# Nanobody variants against a Klebsiella cytosolic protein

Target, a cytosolic protein from Klebsiella (possibly one domain of it): MGPVGITRKWDSFRLSDGRKNIVKIEFNDQGSVSVITVTSTVFEFRRHNRAIDVALFLTPEITSQSSGFFIMKTILSGKTHHALRAYKHLIREAKQ

Starting nanobody, numbered sequentially along the chain: EVQLLESGGGLVQPGGSLRLSCAASGRTSNIKVMGWFRQAPGKGREFVATIYLSSGVTYYGDSVKGRFTISRDNSKNTAYLQMNSLRAEDTAVYYCAARNNRGGNAASEESYDYWGQGTQVTVSS

A model of the two together, with the target as the first chain:
């Protein structure tokens, strides 16, 4: 199943430019709570930050924490239903 | 600690424009989102606009969409609200707000950590 109907504890999405990954979005279903990790290089900071901020606005129940400089990592977490919605928003925004 | 100082309020005729400024001082490196709320006499505080500082992503309340524009200048730690096509219904005290957290409901006043003292905007002929 895709992101909405996850039957495994893990799912992932990668946007690639042939030879390199632009953004990686990983979903980890931990039961009642789930965690999303968004990873990119600093060269993709505009795409990274836009995707995060749109997802946070549209799913206000989710919290986030960002770290790193050359490799940017943002961890989003919350109740699994809300996290699934955030994951969908993140994928849509990352493709743009 | 963060302090917010609004300016630019005043009296304007219907159809006119005003530009509000909100200068942040103190530990401003922690601020992630800035926004504007307004309160008309006898009413609760209404969401006007918000901007995410790192991405520049913006959102607007339905009553001001298309007429108001929020922007920021990160080098000055300042947010701006350009208000065009002003109406009598826009008369209110306008409050600048800021928050350290990117998450939460940016349209909800409860999610903001810091508030300015407010600036009066009066739209009257």
């Amino acid at each position: 199943m895709g992101p909405v109907g996850i039957t495994r504890k893990w799912d992932s999405f990668r946007l690639s430019d042939g030879r390199k990954n632009i953004v990686k979005i990983e979903f980890n279903d931990q039961g009642s709570v789930s965690v999303i990790t968004v990873t990119s290089t600093v060269f993709e900071f505009r795409r990274h930050n836009r995707a995060i901020d749109v997802a946070l606005f549209l799913t206000p129940e989710i919290t986030s924490q960002s770290s790193g400089f050359f490799i940017m990592k943002t961890i989003l977490s919350g109740k699994t239903h809300h996290a699934l919605r955030a994951y969908k928003h993140l994928i849509r925004e990352a493709k743009q | 600690e963060v302090q917010l100082l609004e300016s630019g309020g005043g009296l304007v005729q219907p159809g006119g424009s005003l530009r509000l400024s909100c200068a942040a001082s103190g530990r401003t490196s922690n601020i992630k989102v800035m926004g504007w709320f307004r309160q008309a006499p006898g009413k609760g505080r209404e969401f006007v606009a918000t901007i995410y500082l790192s991405s520049g992503v913006t959102y607007y309340g339905d009553s001001v969409k298309g007429r108001f524009t929020i922007s920021r200048d990160n080098s000055k730690n300042t947010a701006y609200l350009q208000m065009n096509s002003l109406r009598a219904e826009d008369t209110a005290v306008y409050y600048c707000a800021a928050r350290n957290n990117r998450g939460g409901n940016a349209a909800s006043e409860e999610s903001y950590d810091y508030w300015g003292q407010g600036t009066q905007v009066t739209v009257s002929s």

Every structure and effect described here was predicted by computer, not measured.

## CDR2 and the target helix

The first variant was S55K. In the binder's CDR2, S55 lay against target N49 and D53 and hydrogen-bonded to D53. All told, the S55K variant was predicted to bind the target far more weakly, and the starting design remained the running best. No reliable binding mode emerged. Lysine might seem a natural partner for aspartate, but it was probably too long for a spot where serine already reached the target.

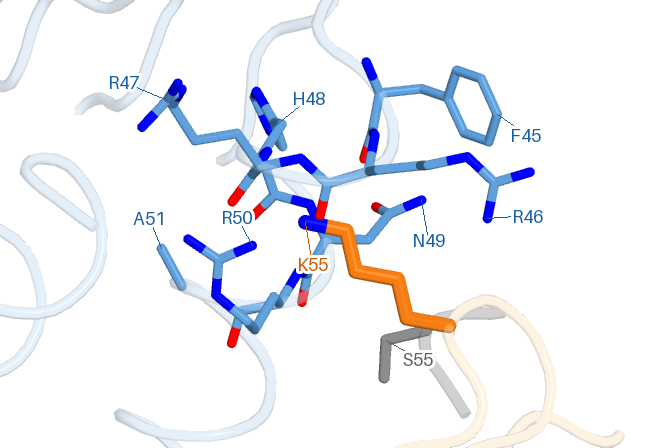
S55K overlaid on the earlier pose near target N49 and R50, with the old side chain gray, the new one orange and target residues blue. These views use one predicted model apiece and draw its polar contacts as dashes; the discussion ignores those that don't recur across predictions.

Next came Y52Q/S54T/Y59L/G104S. Binder Y52 had rested on target D53 and F57, and binder Y59 on that same phenylalanine, while S54 and G104 only grazed the target. As a variant of the running best, this was a much weaker predicted binder, with no dependable pose. Removing both aromatic rings from around target F57 was a plausible cause, though no replacement was isolated.

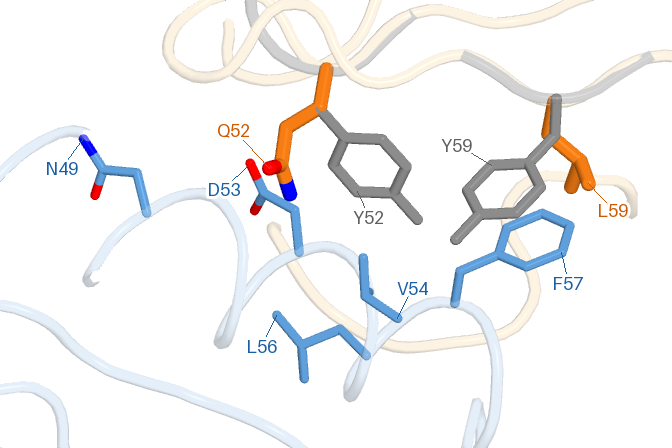
Y52Q and Y59L overlaid on the earlier pose beside target D53, V54 and F57.

Y52F/S54F/V57N kept a ring at binder position 52, enlarged the lightly engaged S54, and replaced binder V57, which sat against target R50, D53 and V54. This binder was a far weaker predicted hit than the running best, and its placement was uncertain. The missing tyrosine hydroxyl, the bulk at position 54 or the polar amide in place of valine could each have contributed.

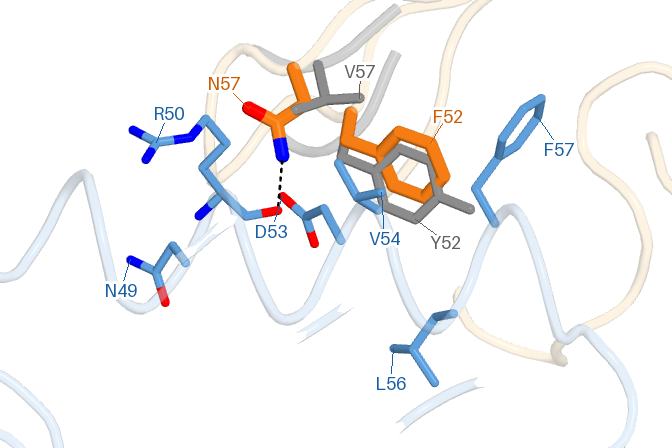
V57N and Y52F near target R50, D53, V54 and F57.

Y59F removed only the hydroxyl from binder Y59, whose ring lay against target F57. All told, the Y59F variant was predicted to bind more strongly, and it became the running best. Binder F59 touched target V54 as well as F57. Elsewhere, binder T50 and A107 came into contact with target F57, and binder S54 gained a hydrogen bond to target N49. A wholly nonpolar ring probably settled better into this hydrophobic patch, drawing its neighbors in.

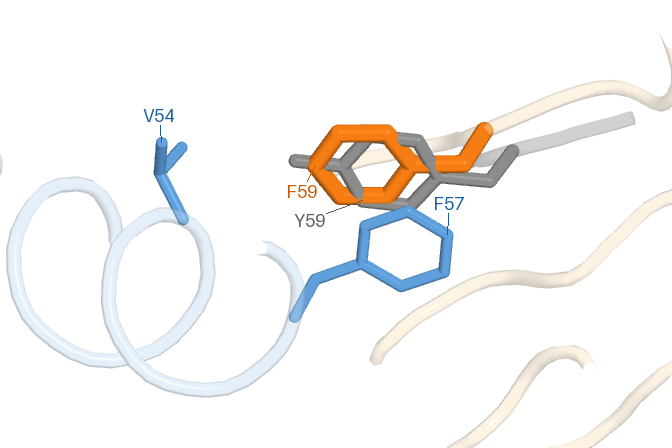
Y59F beside target V54 and F57.

S54A then removed the binder hydroxyl that had just paired with target N49. As a variant of the running best, S54A was predicted to be about equally effective, and it was not kept. Alanine only brushed target N49, so the hydrogen bond apparently contributed little, perhaps because water could serve both partners just as well.

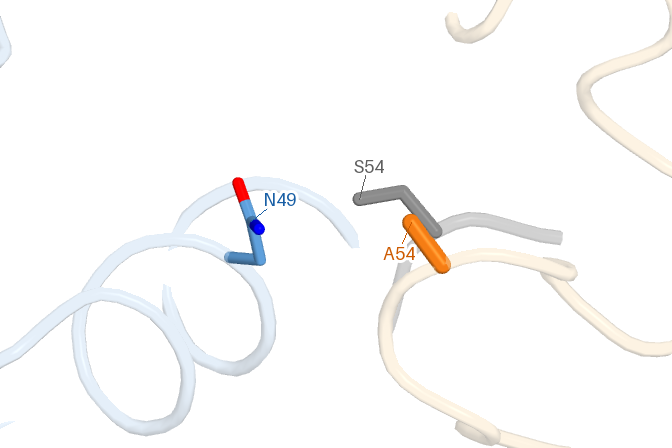
S54A beside target N49.

## Around target D53 and F57

F59M/R102K/G104S involved both CDR2 and CDR3. Binder F59 had covered target V54 and F57, and G104 had skimmed target L56 and P60. Binder R102 lay against target I52, formed a salt bridge with D53 and hydrogen-bonded to S66. The binder with these replacements was a far weaker predicted hit than the running best, with no settled pose. Lysine kept the charge but lacked arginine's broad, flat group for bonding to several partners. That may have mattered, as may the loss of the ring or the flexible glycine.

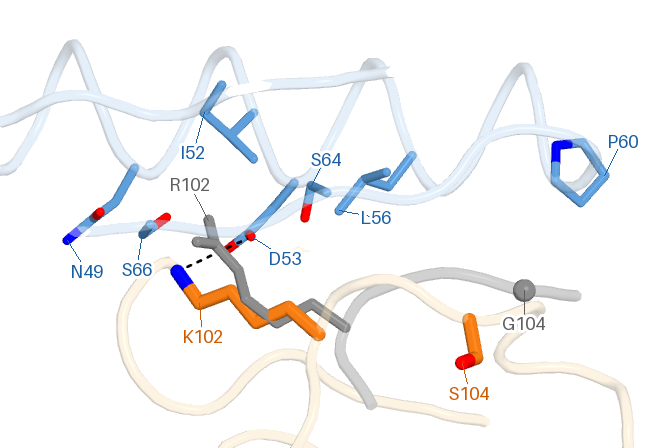
R102K and G104S among target I52, D53, L56, P60 and S66.

V57F/R102L/A106V put larger nonpolar residues at binder V57, which touched target R50, D53 and V54, and at binder A106, which touched target F57. It also replaced the salt-bridging R102. All told, the variant was predicted to bind more weakly, and it was set aside.

The new phenylalanine met target V54 and F57, and V106 still touched target F57, but L102 reached only target L56. Binder S54 traded its hydrogen bond from target N49 to D53, and binder S55 gained contact with target R50. Meanwhile binder T50 lost target F57, and binder F59 lost target V54. The added hydrophobic surface apparently did not make up for the missing polar bonds and shifted packing.

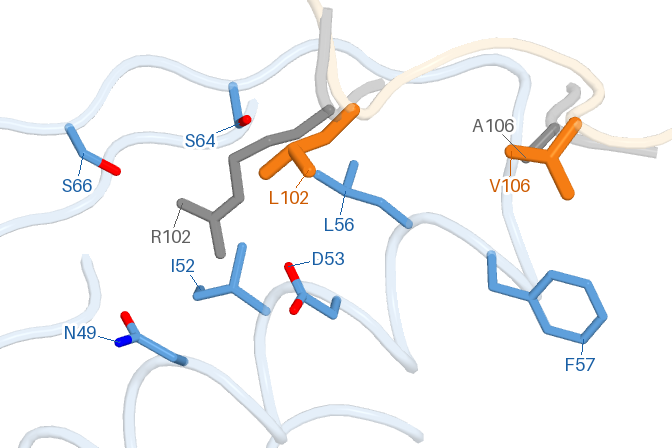
R102L and A106V near target D53, L56, F57 and S66.

T50M lengthened binder T50, another neighbor of target F57. As a variant of the running best, T50M was a weaker predicted binder and was dropped. Methionine still touched target F57, while the bond between binder S54 and target N49 disappeared. Since S54A had lost that bond without cost, the contacts did not explain the decline.

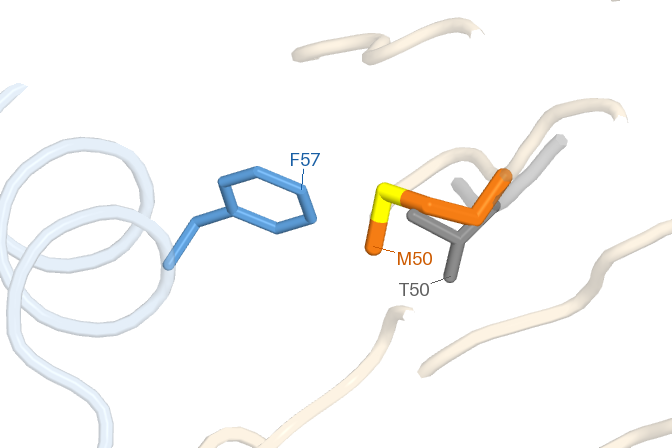
T50M beside target F57.

Y52L/S54H/S55W altered the stretch of CDR2 where binder Y52 leaned on target D53 and F57, and binder S54 and S55 hydrogen-bonded to target N49 and D53, respectively. This binder was a much weaker predicted hit than the running best and could not be placed reliably. Crowding by tryptophan would fit the S55K result, although the other replacements could have shared the blame.

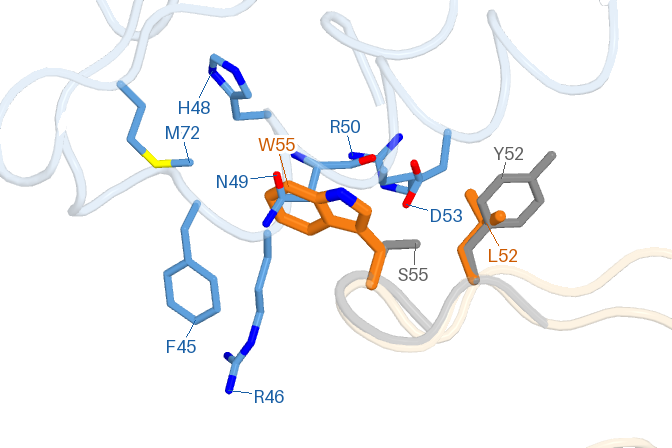
S55W and Y52L overlaid on the earlier pose near target N49, R50 and D53.

A106I enlarged binder A106, whose methyl group met target F57. All told, the A106I variant was predicted to bind far more weakly, with no trustworthy pose. Isoleucine would normally suit an aromatic partner, so size was the likely problem. The smaller valine had retained a pose here, though as part of a variant that also fared worse than the running best.

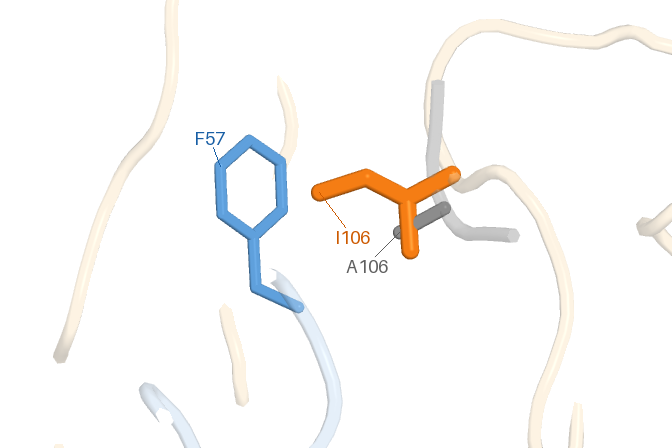
A106I beside target F57.

F59Y/R102Y/G104I/A106L restored the binder's original tyrosine beside target V54 and F57 and replaced the arginine paired with target D53. It also enlarged binder G104, near target L56 and P60, and binder A106, against target F57. As a variant of the running best, it was a far weaker predicted binder, without a clear binding mode. The starting design had accommodated Y59, so suspicion fell mainly on the lost charge and added bulk in CDR3.

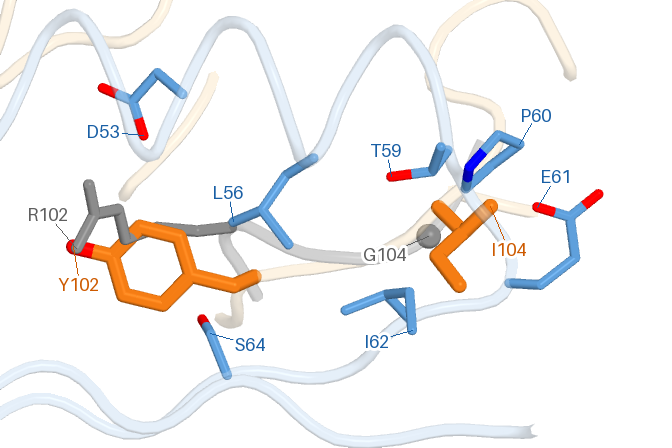
R102Y and G104I overlaid on the earlier pose near target D53, L56, P60 and I62.

Y52D/F59G/G103A replaced both binder rings flanking target F57 and added a methyl group to binder G103, which hardly reached target L56. The resulting binder was a much weaker predicted hit than the running best, and its pose was unresolved. Losing the rings probably uncovered the hydrophobic patch, and the new aspartate may have repelled target D53.

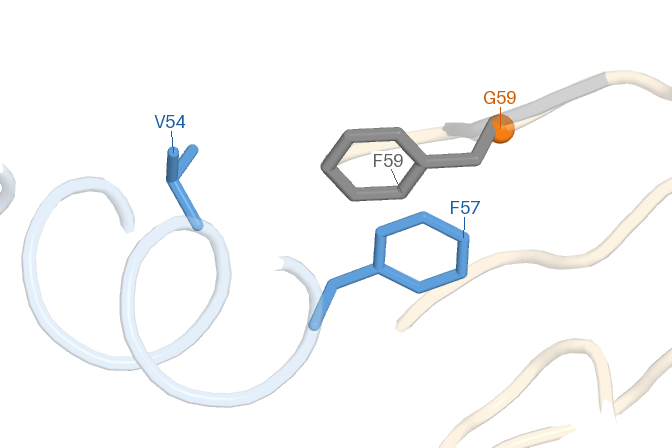
F59G overlaid on the earlier pose beside target V54 and F57.

Y52F/V57N/R102P/A106P repeated an earlier pair of CDR2 replacements along the target helix and put prolines where the binder's CDR3 had met target D53 and F57. All told, the variant was predicted to bind far more weakly, and no convincing complex emerged. Proline could not form the salt bridge and may have distorted the loop. However, Y52F/V57N had already appeared in a variant that fared similarly, so the prolines could not be singled out.

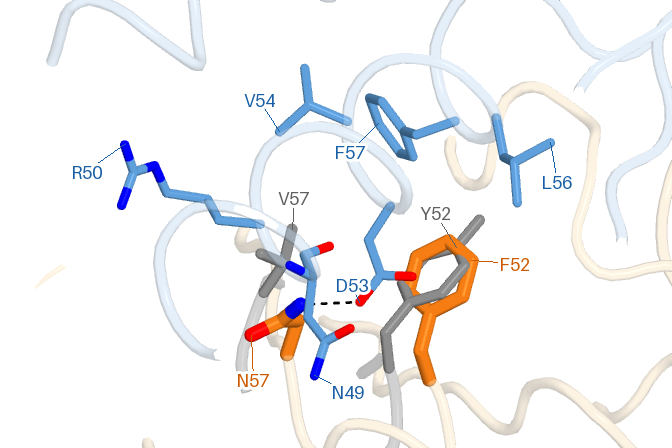
V57N and Y52F near target R50, D53, V54 and F57.

## CDR3 and the target strand

N30R/G103F/A107R was also built on the Y59F design. Binder N30, in CDR1, had no lasting target contact, G103 only skirted target L56, and A107 touched target F57. As a variant of the running best, this was a stronger predicted binder, and all three replacements were carried forward.

Binder F103 lay against target L56 and reached T63 on a strand. R107 kept the contact with target F57, and R30 stayed clear of the target. Binder R102 added a hydrogen bond to target N49 and contact with L56, while binder S54 lost its bond to target N49 and binder V57 drew away from target D53. The new ring covering previously unused surface was an appealing explanation, but it was not tested alone.

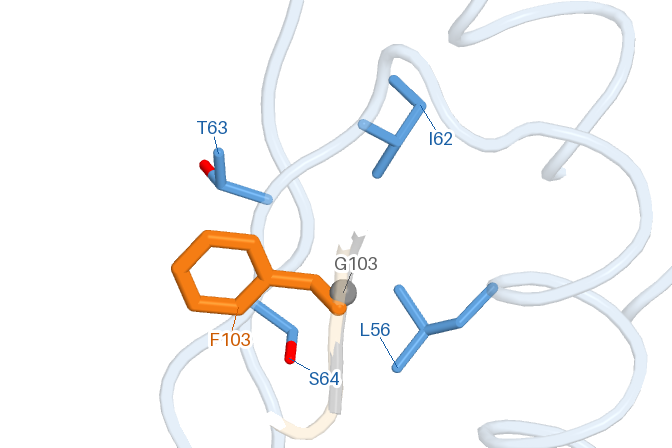
G103F beside target L56, I62, T63 and S64.

S54A/N100I/F103Y/E109P added a hydroxyl to the binder ring resting on target L56 and T63. Binder S54 by then only grazed target N49 and D53, and neither N100 nor E109 had a steady target contact. The binder with these replacements was a stronger predicted hit and became the running best. Y103 kept the ring's contacts and extended to target S64, while A54 settled against target N49. Tyrosine may have suited this border between nonpolar and polar residues. I100 and P109 remained off the target, though they might have helped by shaping CDR3.

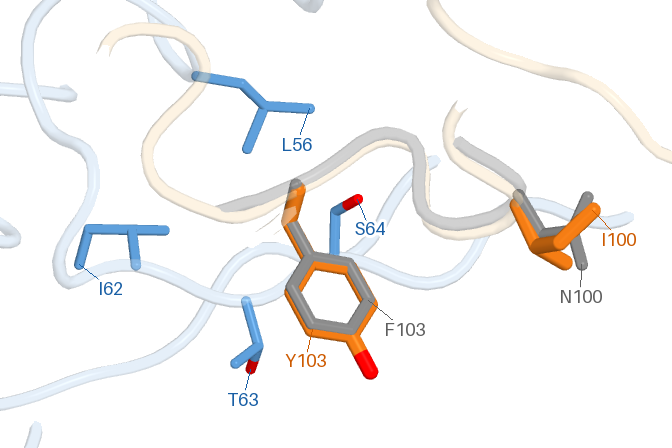
F103Y and N100I, shown with target L56, I62, T63 and S64.

## Facing target N49 and D53

A54S returned serine to the binder position where alanine touched target N49. All told, the A54S variant was predicted to bind about as strongly, and the running best kept its alanine. Serine made the same contact. The two residues had now proved interchangeable in two backgrounds, suggesting that the previous gain came from among N100I, F103Y and E109P.

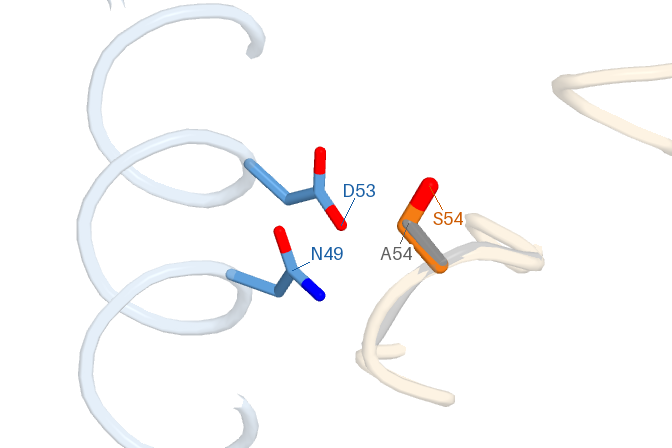
A54S near target N49 and D53.

A54G/V57T/R102Y/R107N replaced binder A54 against target N49, binder V57 against target R50 and V54, and binder R107 against target F57. It also removed R102, which now hydrogen-bonded to target N49 and S66, lay along I52 and L56, and paired with D53. As a variant of the running best, it was a much weaker predicted binder, with no reliable pose. Losing so well connected an arginine was a likely contributor, though the other replacements clouded the attribution.

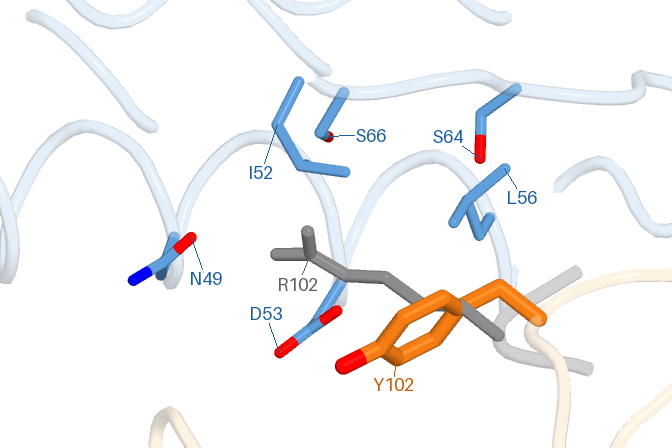
R102Y overlaid on the earlier pose among target N49, I52, D53, L56 and S66.

Y52H/S55R/R102N/G104L changed the binder residues surrounding target D53. Y52 lay against it, R102 formed the salt bridge, and S55 hydrogen-bonded to it through both side chain and backbone. Binder G104 only skimmed target L56, P60 and I62. This binder was a far weaker predicted hit than the running best and had no well-defined placement. Moving the arginine to position 55 apparently did not substitute for R102, and it may have crowded the helix as lysine seemed to.

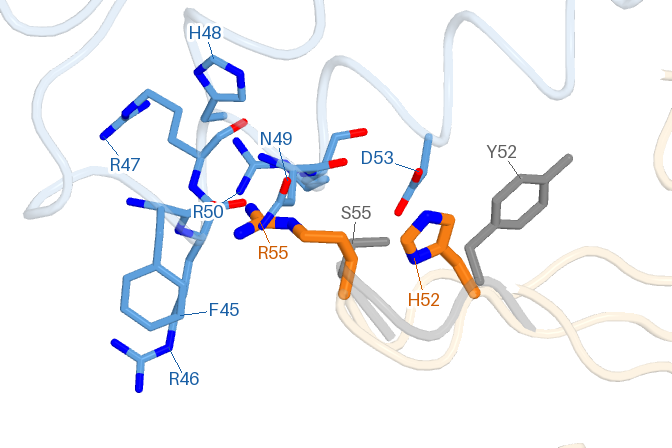
S55R and Y52H overlaid on the earlier pose near target N49, R50 and D53.

## The whole interface

The best design overall carried N30R/S54A/Y59F/N100I/G103Y/A107R/E109P relative to the start. It was predicted to bind far more strongly than the starting nanobody, with a confidently modelled interface.

Final sequence: EVQLLESGGGLVQPGGSLRLSCAASGRTSRIKVMGWFRQAPGKGREFVATIYLASGVTFYGDSVKGRFTISRDNSKNTAYLQMNSLRAEDTAVYYCAARINRYGNARSPESYDYWGQGTQVTVSS

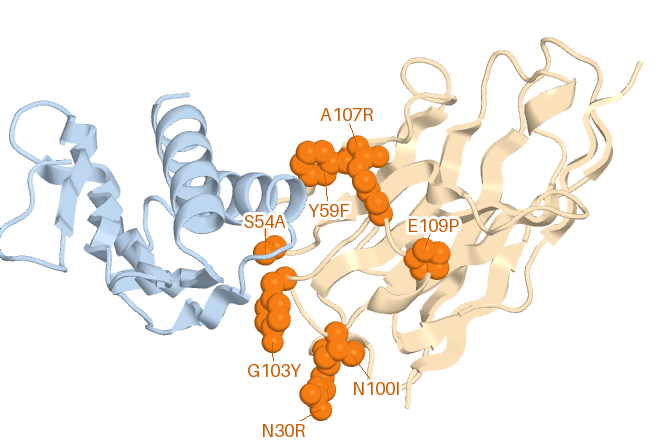
The final complex, with the target pale blue, the binder pale orange and side chains that differ from the start as orange spheres.

The predictions favored a binder that surrounded two residues of the target helix, D53 and F57. At target D53, they favored a small hydrogen-bonding serine at binder position 55 and an arginine at 102, which also reached target N49, I52, L56 and S66. Every variant that replaced R102 fared worse, although all carried other replacements too.

At target F57, they favored binder rings Y52 and F59 alongside compact T50 and A106, with binder V57 covering nearby target R50 and V54. Phenylalanine over tyrosine at binder position 59 was the only gain traced to a single replacement.

Room to grow appeared at binder position 103, where an aromatic ring reached target L56 and the adjoining strand, though it was only tested with other replacements. Binder position 54 accepted serine or alanine equally, and 107 accommodated arginine.

The clearest things to avoid were the binder replacements S55K, A106I and T50M, each of which put a larger side chain at an existing contact and weakened predicted binding on its own. With less certainty, the predictions also argued against replacing binder Y52, V57 or G104, or removing the ring at binder position 59.